A Helical Minibinder Against a DUF86 Protein

The starting design is a 64-residue minibinder that lays two helices across a largely helical face of its target, a DUF86 domain-containing protein from Pseudomonadota.

Target sequence: MSDSRLPQYLDEMRRAADNARDFVSGMSLDAFRLDKRTQQAVAMSIIIIGEAATQIMDRYQAFTEAHSDWHWLAMRGMRNRIAHSYFTIDMKIVWTTVQTEIPEILSQLNAISE

Starting binder: NEVEEKYEEFFNRFKKLARDYLDKVFGPDGLSEDEIEKAFKEFLDKYNAVREEVEEFEEELAKQ

Co-folded model of the target and the binder:
């Protein structure tokens, strides 16, 4: 019973973080600001990361407490902001999330792999 | 249990919405910028509708 959809949520978080990183690979902020398709694909990846984080926070609190240095509230907050305010959000904020938070999320996820 | 299965069902619906958007926008049929924006707005509307279903489910659980 104690089992275990947690690995699945973590796997989905990793896949979405990998996608977000890959979507902007080799791109400048200026190019990102002009590329609506990439902006929206990245925003969607951030939504999936935040949804997985929300499920873990709500249903696997022991894991969340054991990894309290992960930015759980920020992941959920960015999901909420994109889901409700996408067309008013400054794309520099989305860009900064990908450049700073996504690599940290991936590092944290890789550290618990096996 | 039934609660975990329900949350998994919701999460699978979120994933399907994202997959359908990506398949449409990065598919072979090339969309205009207006079509891409419309597709993303449709994704957000559907995502938010599923989110409302989750919140209603959580409210019902809290009444127990």
């Amino acid at each position: 019973m104690s089992d275990s959809r947690l690995p699945q949520y973590l796997d989905e978080m990793r896949r979405a973080a990998d996608n977000a990183r890959d979507f902007v690979s080799g791109m400048s902020l200026d190019a990102f600001r002009l590329d609506k398709r990439t902006q929206q694909a990245v925003a969607m990846s951030i939504i999936i990361i935040g949804e997985a984080a929300t499920q873990i926070m709500d249903r696997y609190q022991a894991f969340t407490e054991a990894h309290s240095d992960w930015h759980w509230l920020a992941m959920r907050g960015m999901r909420n902001r994109i889901a409700h305010s996408y067309f008013t959000i400054d794309m520099k904020i989305v860009w900064t999330t990908v450049q700073t938070e996504i690599p940290e999320i991936l590092s944290q996820l890789n550290a618990i792999s096996e | 249990n039934e609660v975990e299965e329900k949350y998994e069902e919701f999460f699978n619906r979120f994933k399907k919405l994202a997959r359908d958007y990506l398949d449409k926008v990065f598919g072979p049929d090339g969309l205009s910028e207006d079509e891409i924006e419309k597709a993303f707005k449709e994704f957000l509307d559907k995502y938010n509708a599923v989110r409302e279903e989750v919140e209603e489910f959580e409210e019902e659980l809290a009444k127990q």

The binder's Ala18, Leu22, Phe40 and Phe43 gather around target Met44, while Phe11, Phe14, Tyr47 and Arg51 surround target Glu51. Residues belong to the binder unless marked as the target's, and each mutant is compared with its parent, the best design so far. All structures and binding changes are computed predictions, not observations.

1. Following Phe11Ala and Phe14Arg, the target is predicted to be bound far worse than by the parent. Phe11 originally rests against target Tyr9, Glu12, Glu51 and Ala52, and Phe14 against target Glu51. The mutant has no reliable placement, plausibly because both aromatic surfaces are gone.

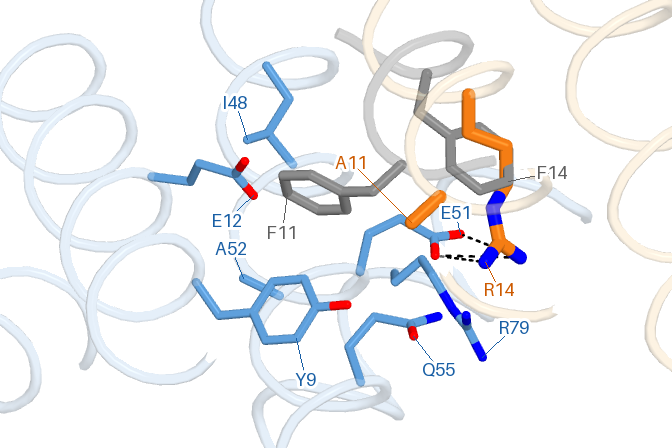
Phe11Ala and Phe14Arg near target Tyr9, Glu12 and Glu51, with old side chains gray, new ones orange and target residues blue. Only one of the repeated predictions is pictured each time, with dashes for its possible hydrogen bonds; the text counts only contacts that most of the models share.

2. With Glu4Asp and Ile36Lys on the binder, predicted affinity falls sharply. Asp4 keeps the salt bridge to target Arg59, but Lys36 brings a positive charge against target Arg37, where isoleucine packed, suggesting repulsion. The Lys15 salt bridge to target Glu12 and the Tyr21 hydrogen bond to target Gln40 also disappear.

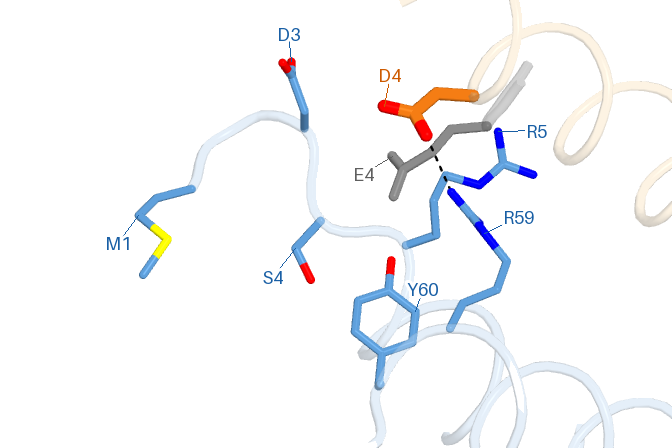
Glu4Asp beside target Arg5, Arg59 and Tyr60.

3. In modelled binding, the Phe11Val and Arg51Met mutant is severely impaired. Valine offers less surface than the ring lying against target Tyr9 and Ala52, and methionine cannot replace Arg51's salt bridge to target Glu51. Either loss could matter, and the new arrangement is uncertain.

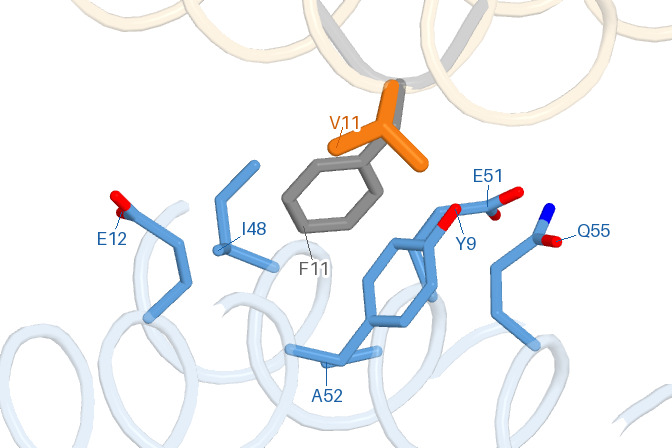
Phe11Val, laid onto the parent's pose, near target Tyr9, Glu51 and Ala52.

4. Set against the parent, the Glu37Lys and Phe43Tyr mutant is predicted to bind far worse. Lys37 still touches target Phe87 but forfeits the salt bridge to target Lys36. Tyr43 keeps target Met44 and loses target Ile47, perhaps because its hydroxyl suits this nonpolar patch poorly.

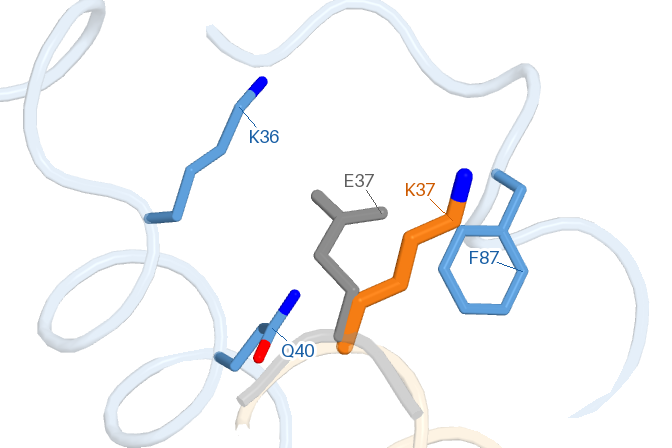
Glu37Lys with target Lys36, Gln40 and Phe87.

5. Computed affinity after Glu4Asp and Phe26Gln is reduced. Asp4 again pairs with target Arg59. Phe26 covers target Phe23, Arg37 and Ala41, whereas glutamine only grazes the first two, making lost packing the likelier cause.

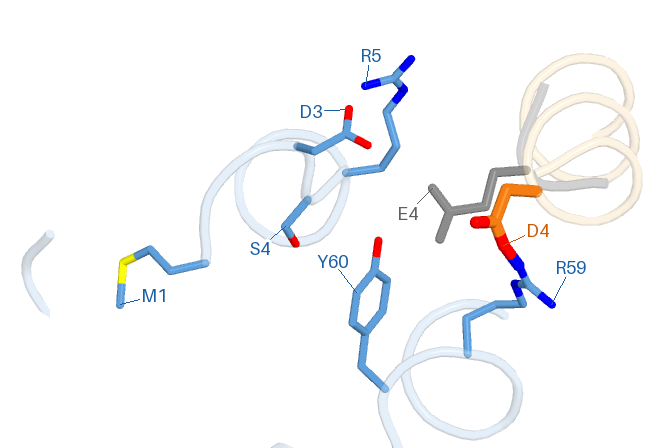
Glu4Asp near target Arg5, Arg59 and Tyr60.

6. Glu8Lys with Leu44Val is expected to weaken the complex greatly. In the parent, Glu8 forms a salt bridge with target Arg5 and Leu44 leans on target Tyr86. No dependable geometry emerges, but charge reversal and a shorter side chain could each undo a contact.

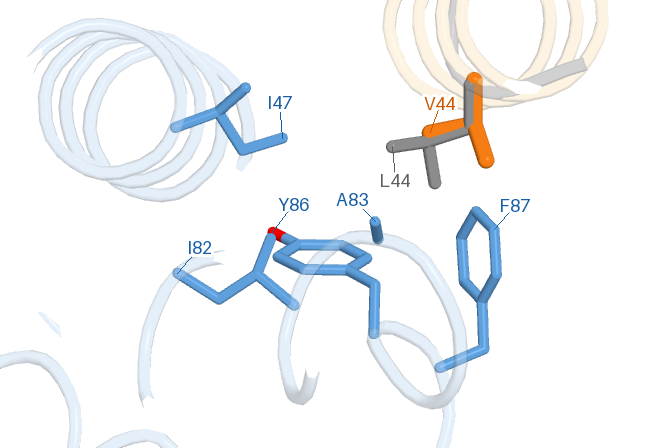
Leu44Val, laid onto the parent's pose, near target Ile47 and Tyr86.

7. Following Asn1Val and Tyr47Ser, predicted binding is far weaker. Asn1 has no lasting partner, while Tyr47 lies against target Ile47, Arg79 and Ala83 and hydrogen-bonds to target Glu51. Serine is probably too short for either role, although the mutant cannot be placed with confidence.

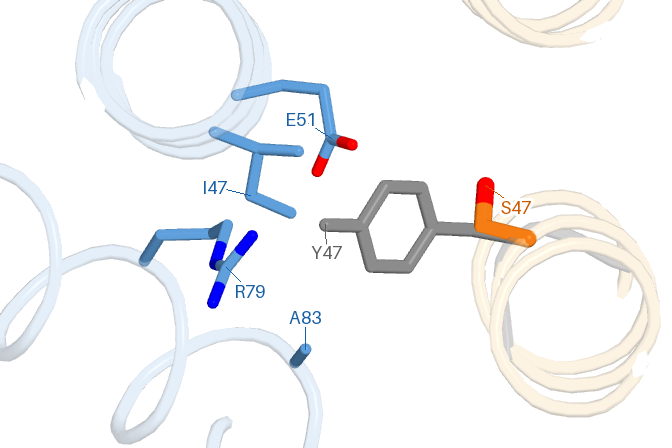
Tyr47Ser, laid onto the parent's pose, among target Ile47, Glu51, Arg79 and Ala83.

8. With Glu8Lys and Leu44Gln, modelled affinity drops steeply. The binding mode is unresolved, but lysine again removes the acidic partner of target Arg5, and glutamine replaces the nonpolar neighbour of target Tyr86. The charge reversal shared with mutant 6 is suspect, though never tested alone.

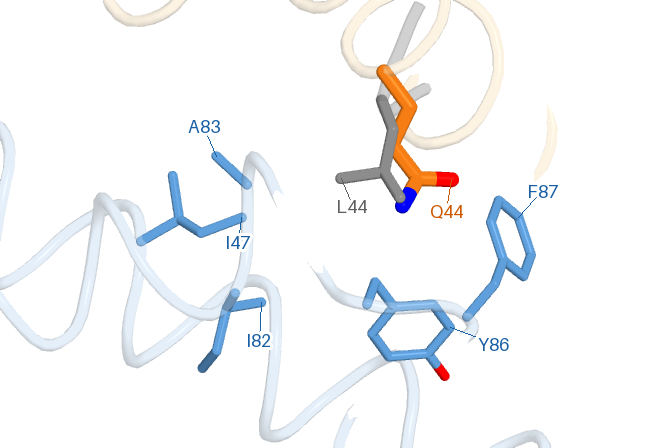
Leu44Gln beside target Ala83, Tyr86 and Phe87.

9. In predicted binding, the Tyr7Leu and Val25Tyr mutant is heavily impaired. Leu7 still meets target Arg59, while position 25 trades packing against target Arg37 for a backbone hydrogen bond to it. These modest changes do not explain so large a loss.

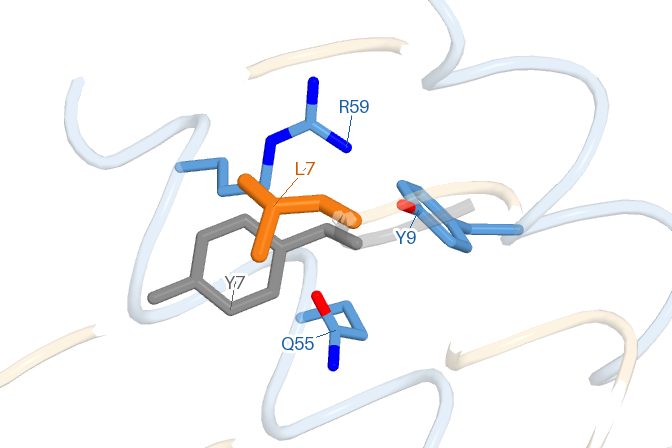
Tyr7Leu with target Tyr9, Gln55 and Arg59.

10. Compared with the parent, the Glu4Val and Leu44Ala mutant is computed to bind much worse. Valine cannot form Glu4's salt bridge to target Arg59, and alanine has little reach toward target Tyr86. Without a trustworthy structure, both explanations remain tentative.

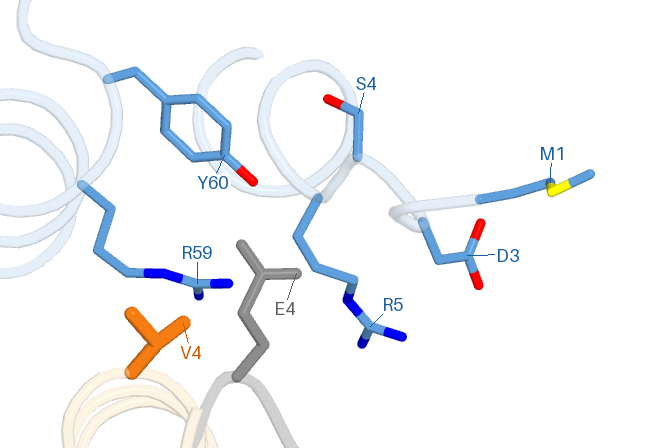
Glu4Val near target Arg5, Arg59 and Tyr60.

11. Predicted affinity after Phe40Leu and Tyr47Ser is greatly reduced. The parent's Phe40 sits against target Gln40, Met44 and Tyr86, and Tyr47 bonds to target Glu51. Removing both rings presumably strips much of the second helix's grip, and no clear placement results.

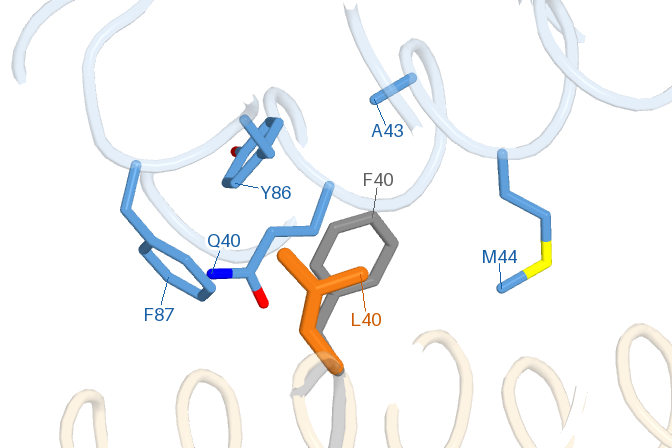
Phe40Leu, laid onto the parent's pose, near target Gln40, Met44 and Tyr86.

12. Ile36Val with Lys41Val is expected to strengthen the complex, and this mutant becomes the parent. Val36 retains the contact with target Arg37, and Val41 that with target Phe87, whose ring may prefer a nonpolar neighbour. Leu31 gains a backbone hydrogen bond to target Arg37, and Tyr47 settles against target Glu51. Meanwhile, Lys15's salt bridge, Tyr21's hydrogen bond and Val25's packing are lost. Neither swap can be credited alone.

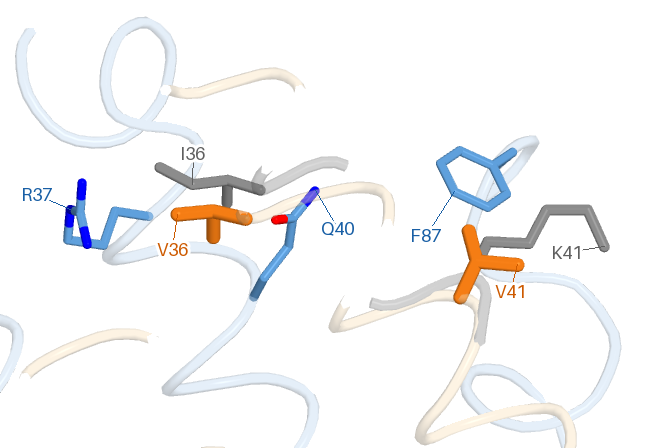
Ile36Val and Lys41Val with target Arg37, Gln40 and Phe87.

13. Following Leu22Met and Phe26Gln, the target is predicted to be bound worse than by the new parent. Met22 adds target Ala41 to leucine's contacts with target Phe23 and Met44. Gln26, however, only brushes target Phe23 and loses target Arg37 and Ala41, again suggesting that the ring matters.

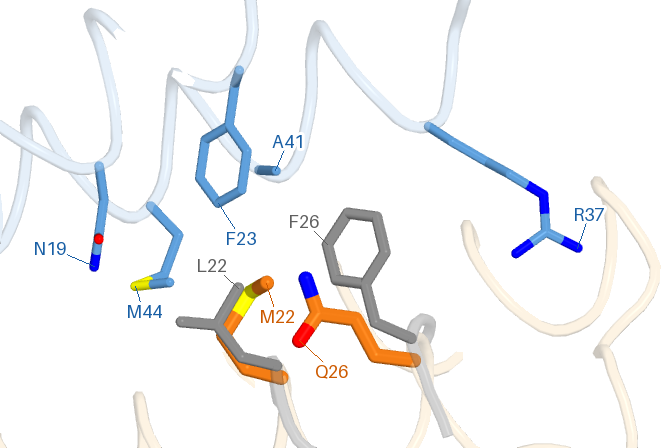
Leu22Met and Phe26Gln near target Phe23, Arg37, Ala41 and Met44.

14. With Tyr21Phe and Tyr47Phe, computed affinity decreases drastically. Only the hydroxyls are removed, yet the mutant finds no convincing position. In the parent, Tyr21 packs against target Met44 while Tyr47 hydrogen-bonds to target Glu51, so losing that bond is the more evident explanation.

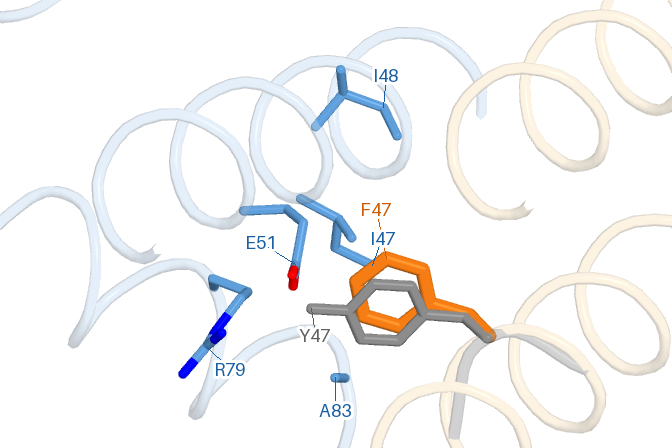
Tyr47Phe, laid onto the parent's pose, near target Ile47, Glu51 and Arg79.

15. In modelled binding, the Glu5Asp and Tyr47Val mutant is badly impaired. Position 5 loses only a glancing contact with target Arg5. The binder shifts, however, leaving Val47 against target Met44, away from tyrosine's partners. Glu4, Tyr21 and Leu22 lose contacts too, suggesting that Tyr47 helps hold the binder in register.

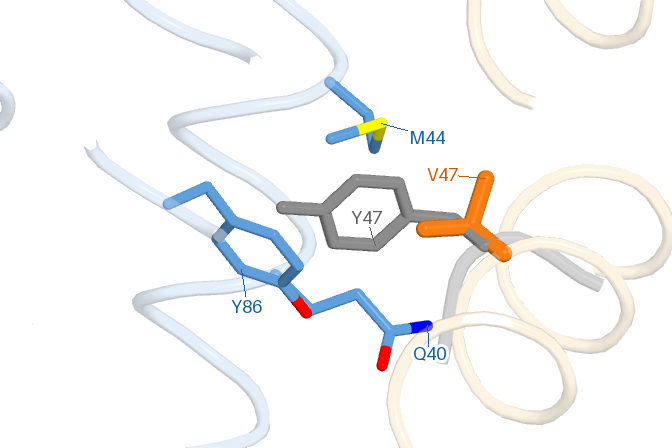
Tyr47Val, with the old binder laid onto the new pose, near target Gln40, Met44 and Tyr86.

16. Set against the parent, the Val36Gln and Glu58Asp mutant is predicted to bind better, and both swaps are carried forward. Gln36 still rests on target Arg37, and Asp58 remains near the like-charged target Asp58. Glu8 gains packing and a hydrogen bond with target Gln8, and Tyr21 bonds to the backbone of target Ala41, while Val25 and Leu31 lose backbone bonds to target Arg37. The benefit may be indirect, since the swapped residues keep their partners.

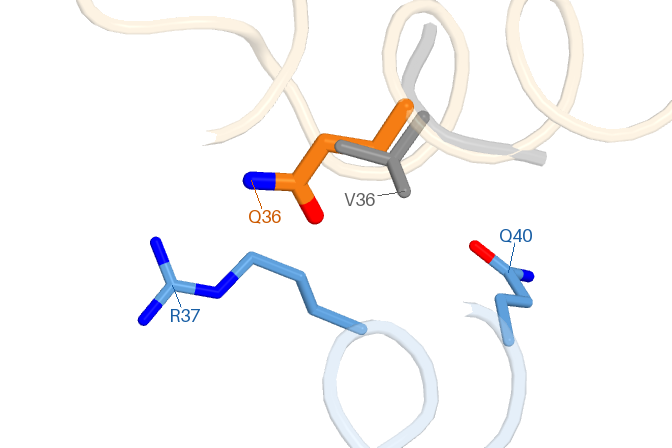
Val36Gln beside target Arg37 and Gln40.

17. Expected affinity after Glu8Arg and Arg51Tyr is far lower. The swaps remove the charges that pair with target Arg5 and Glu51, and Arg8 may also repel target Arg5. The mutant's own contacts cannot be assigned reliably.

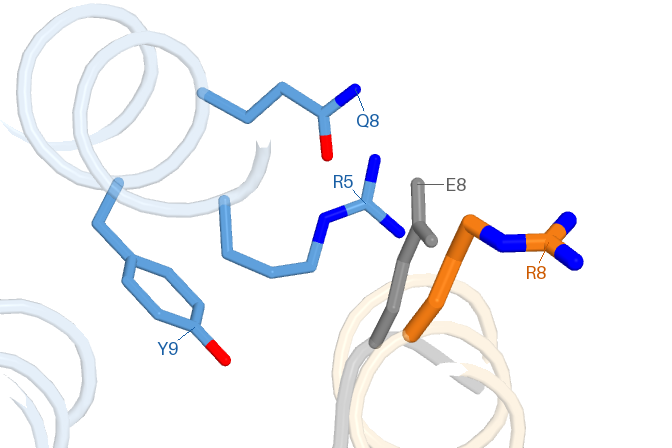
Glu8Arg with target Arg5, Gln8 and Tyr9.

18. Glu5Leu with Phe40Leu is expected to weaken the complex severely. Position 5 still only skims target Arg5. Leu40 keeps target Gln40 and Tyr86 but misses target Ala43 and Met44, probably leaving that patch underfilled. Glu8's contacts with target Gln8 and Tyr21's bond to target Ala41 also vanish.

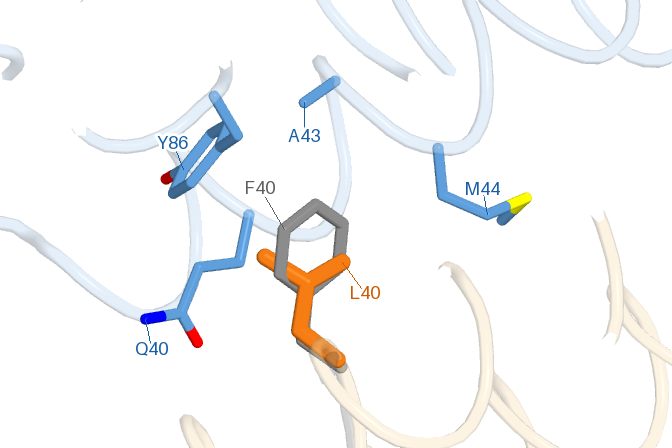
Phe40Leu among target Gln40, Ala43, Met44 and Tyr86.

19. Following Phe26Ala and Phe40Gln, predicted binding is far poorer. Small alanine and polar glutamine seem unable to replace the rings that cover target Phe23 and Met44, respectively, and the mutant has no well-defined seat.

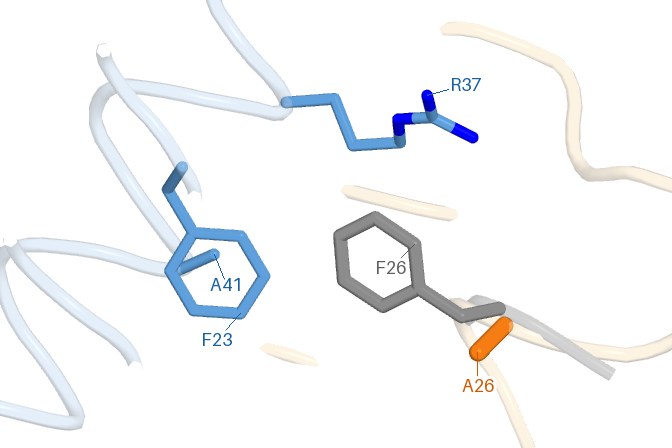
Phe26Ala, laid onto the parent's pose, near target Phe23, Arg37 and Ala41.

The best design overall is mutant 16, which differs from the start by Ile36Gln, Lys41Val and Glu58Asp. It is predicted to bind far better than the starting design, with a confidently modelled interface.

Final binder: NEVEEKYEEFFNRFKKLARDYLDKVFGPDGLSEDEQEKAFVEFLDKYNAVREEVEEFDEELAKQ

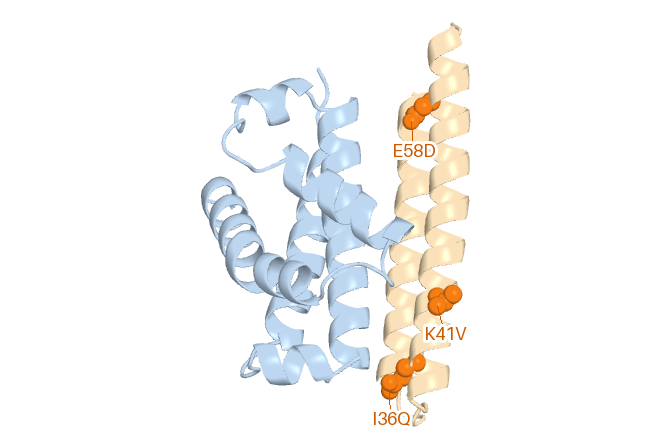
The final complex, with the target pale blue, the binder pale orange and side chains that differ from the start as orange spheres.

The predictions favor an interface carried by aromatic side chains, although paired swaps make each position's role an inference. Phenylalanine suits position 11 against target Tyr9 and Ala52, position 26 against target Phe23, and positions 40 and 43 around target Met44. Position 47 appears to need tyrosine, with a ring for packing and a hydroxyl for target Glu51. Around this core, the favored charges are complementary: Glu8 for target Arg5 and Arg51 for target Glu51.

There is more freedom at the edges, where the preferred designs have an uncharged residue at 36, valine at 41 and, in the best case, aspartate at 58. The predictions argue against shrinking the core rings or making them polar, replacing Leu44 with a smaller or polar residue, and placing positive charge beside target Arg5, Lys36 or Arg37.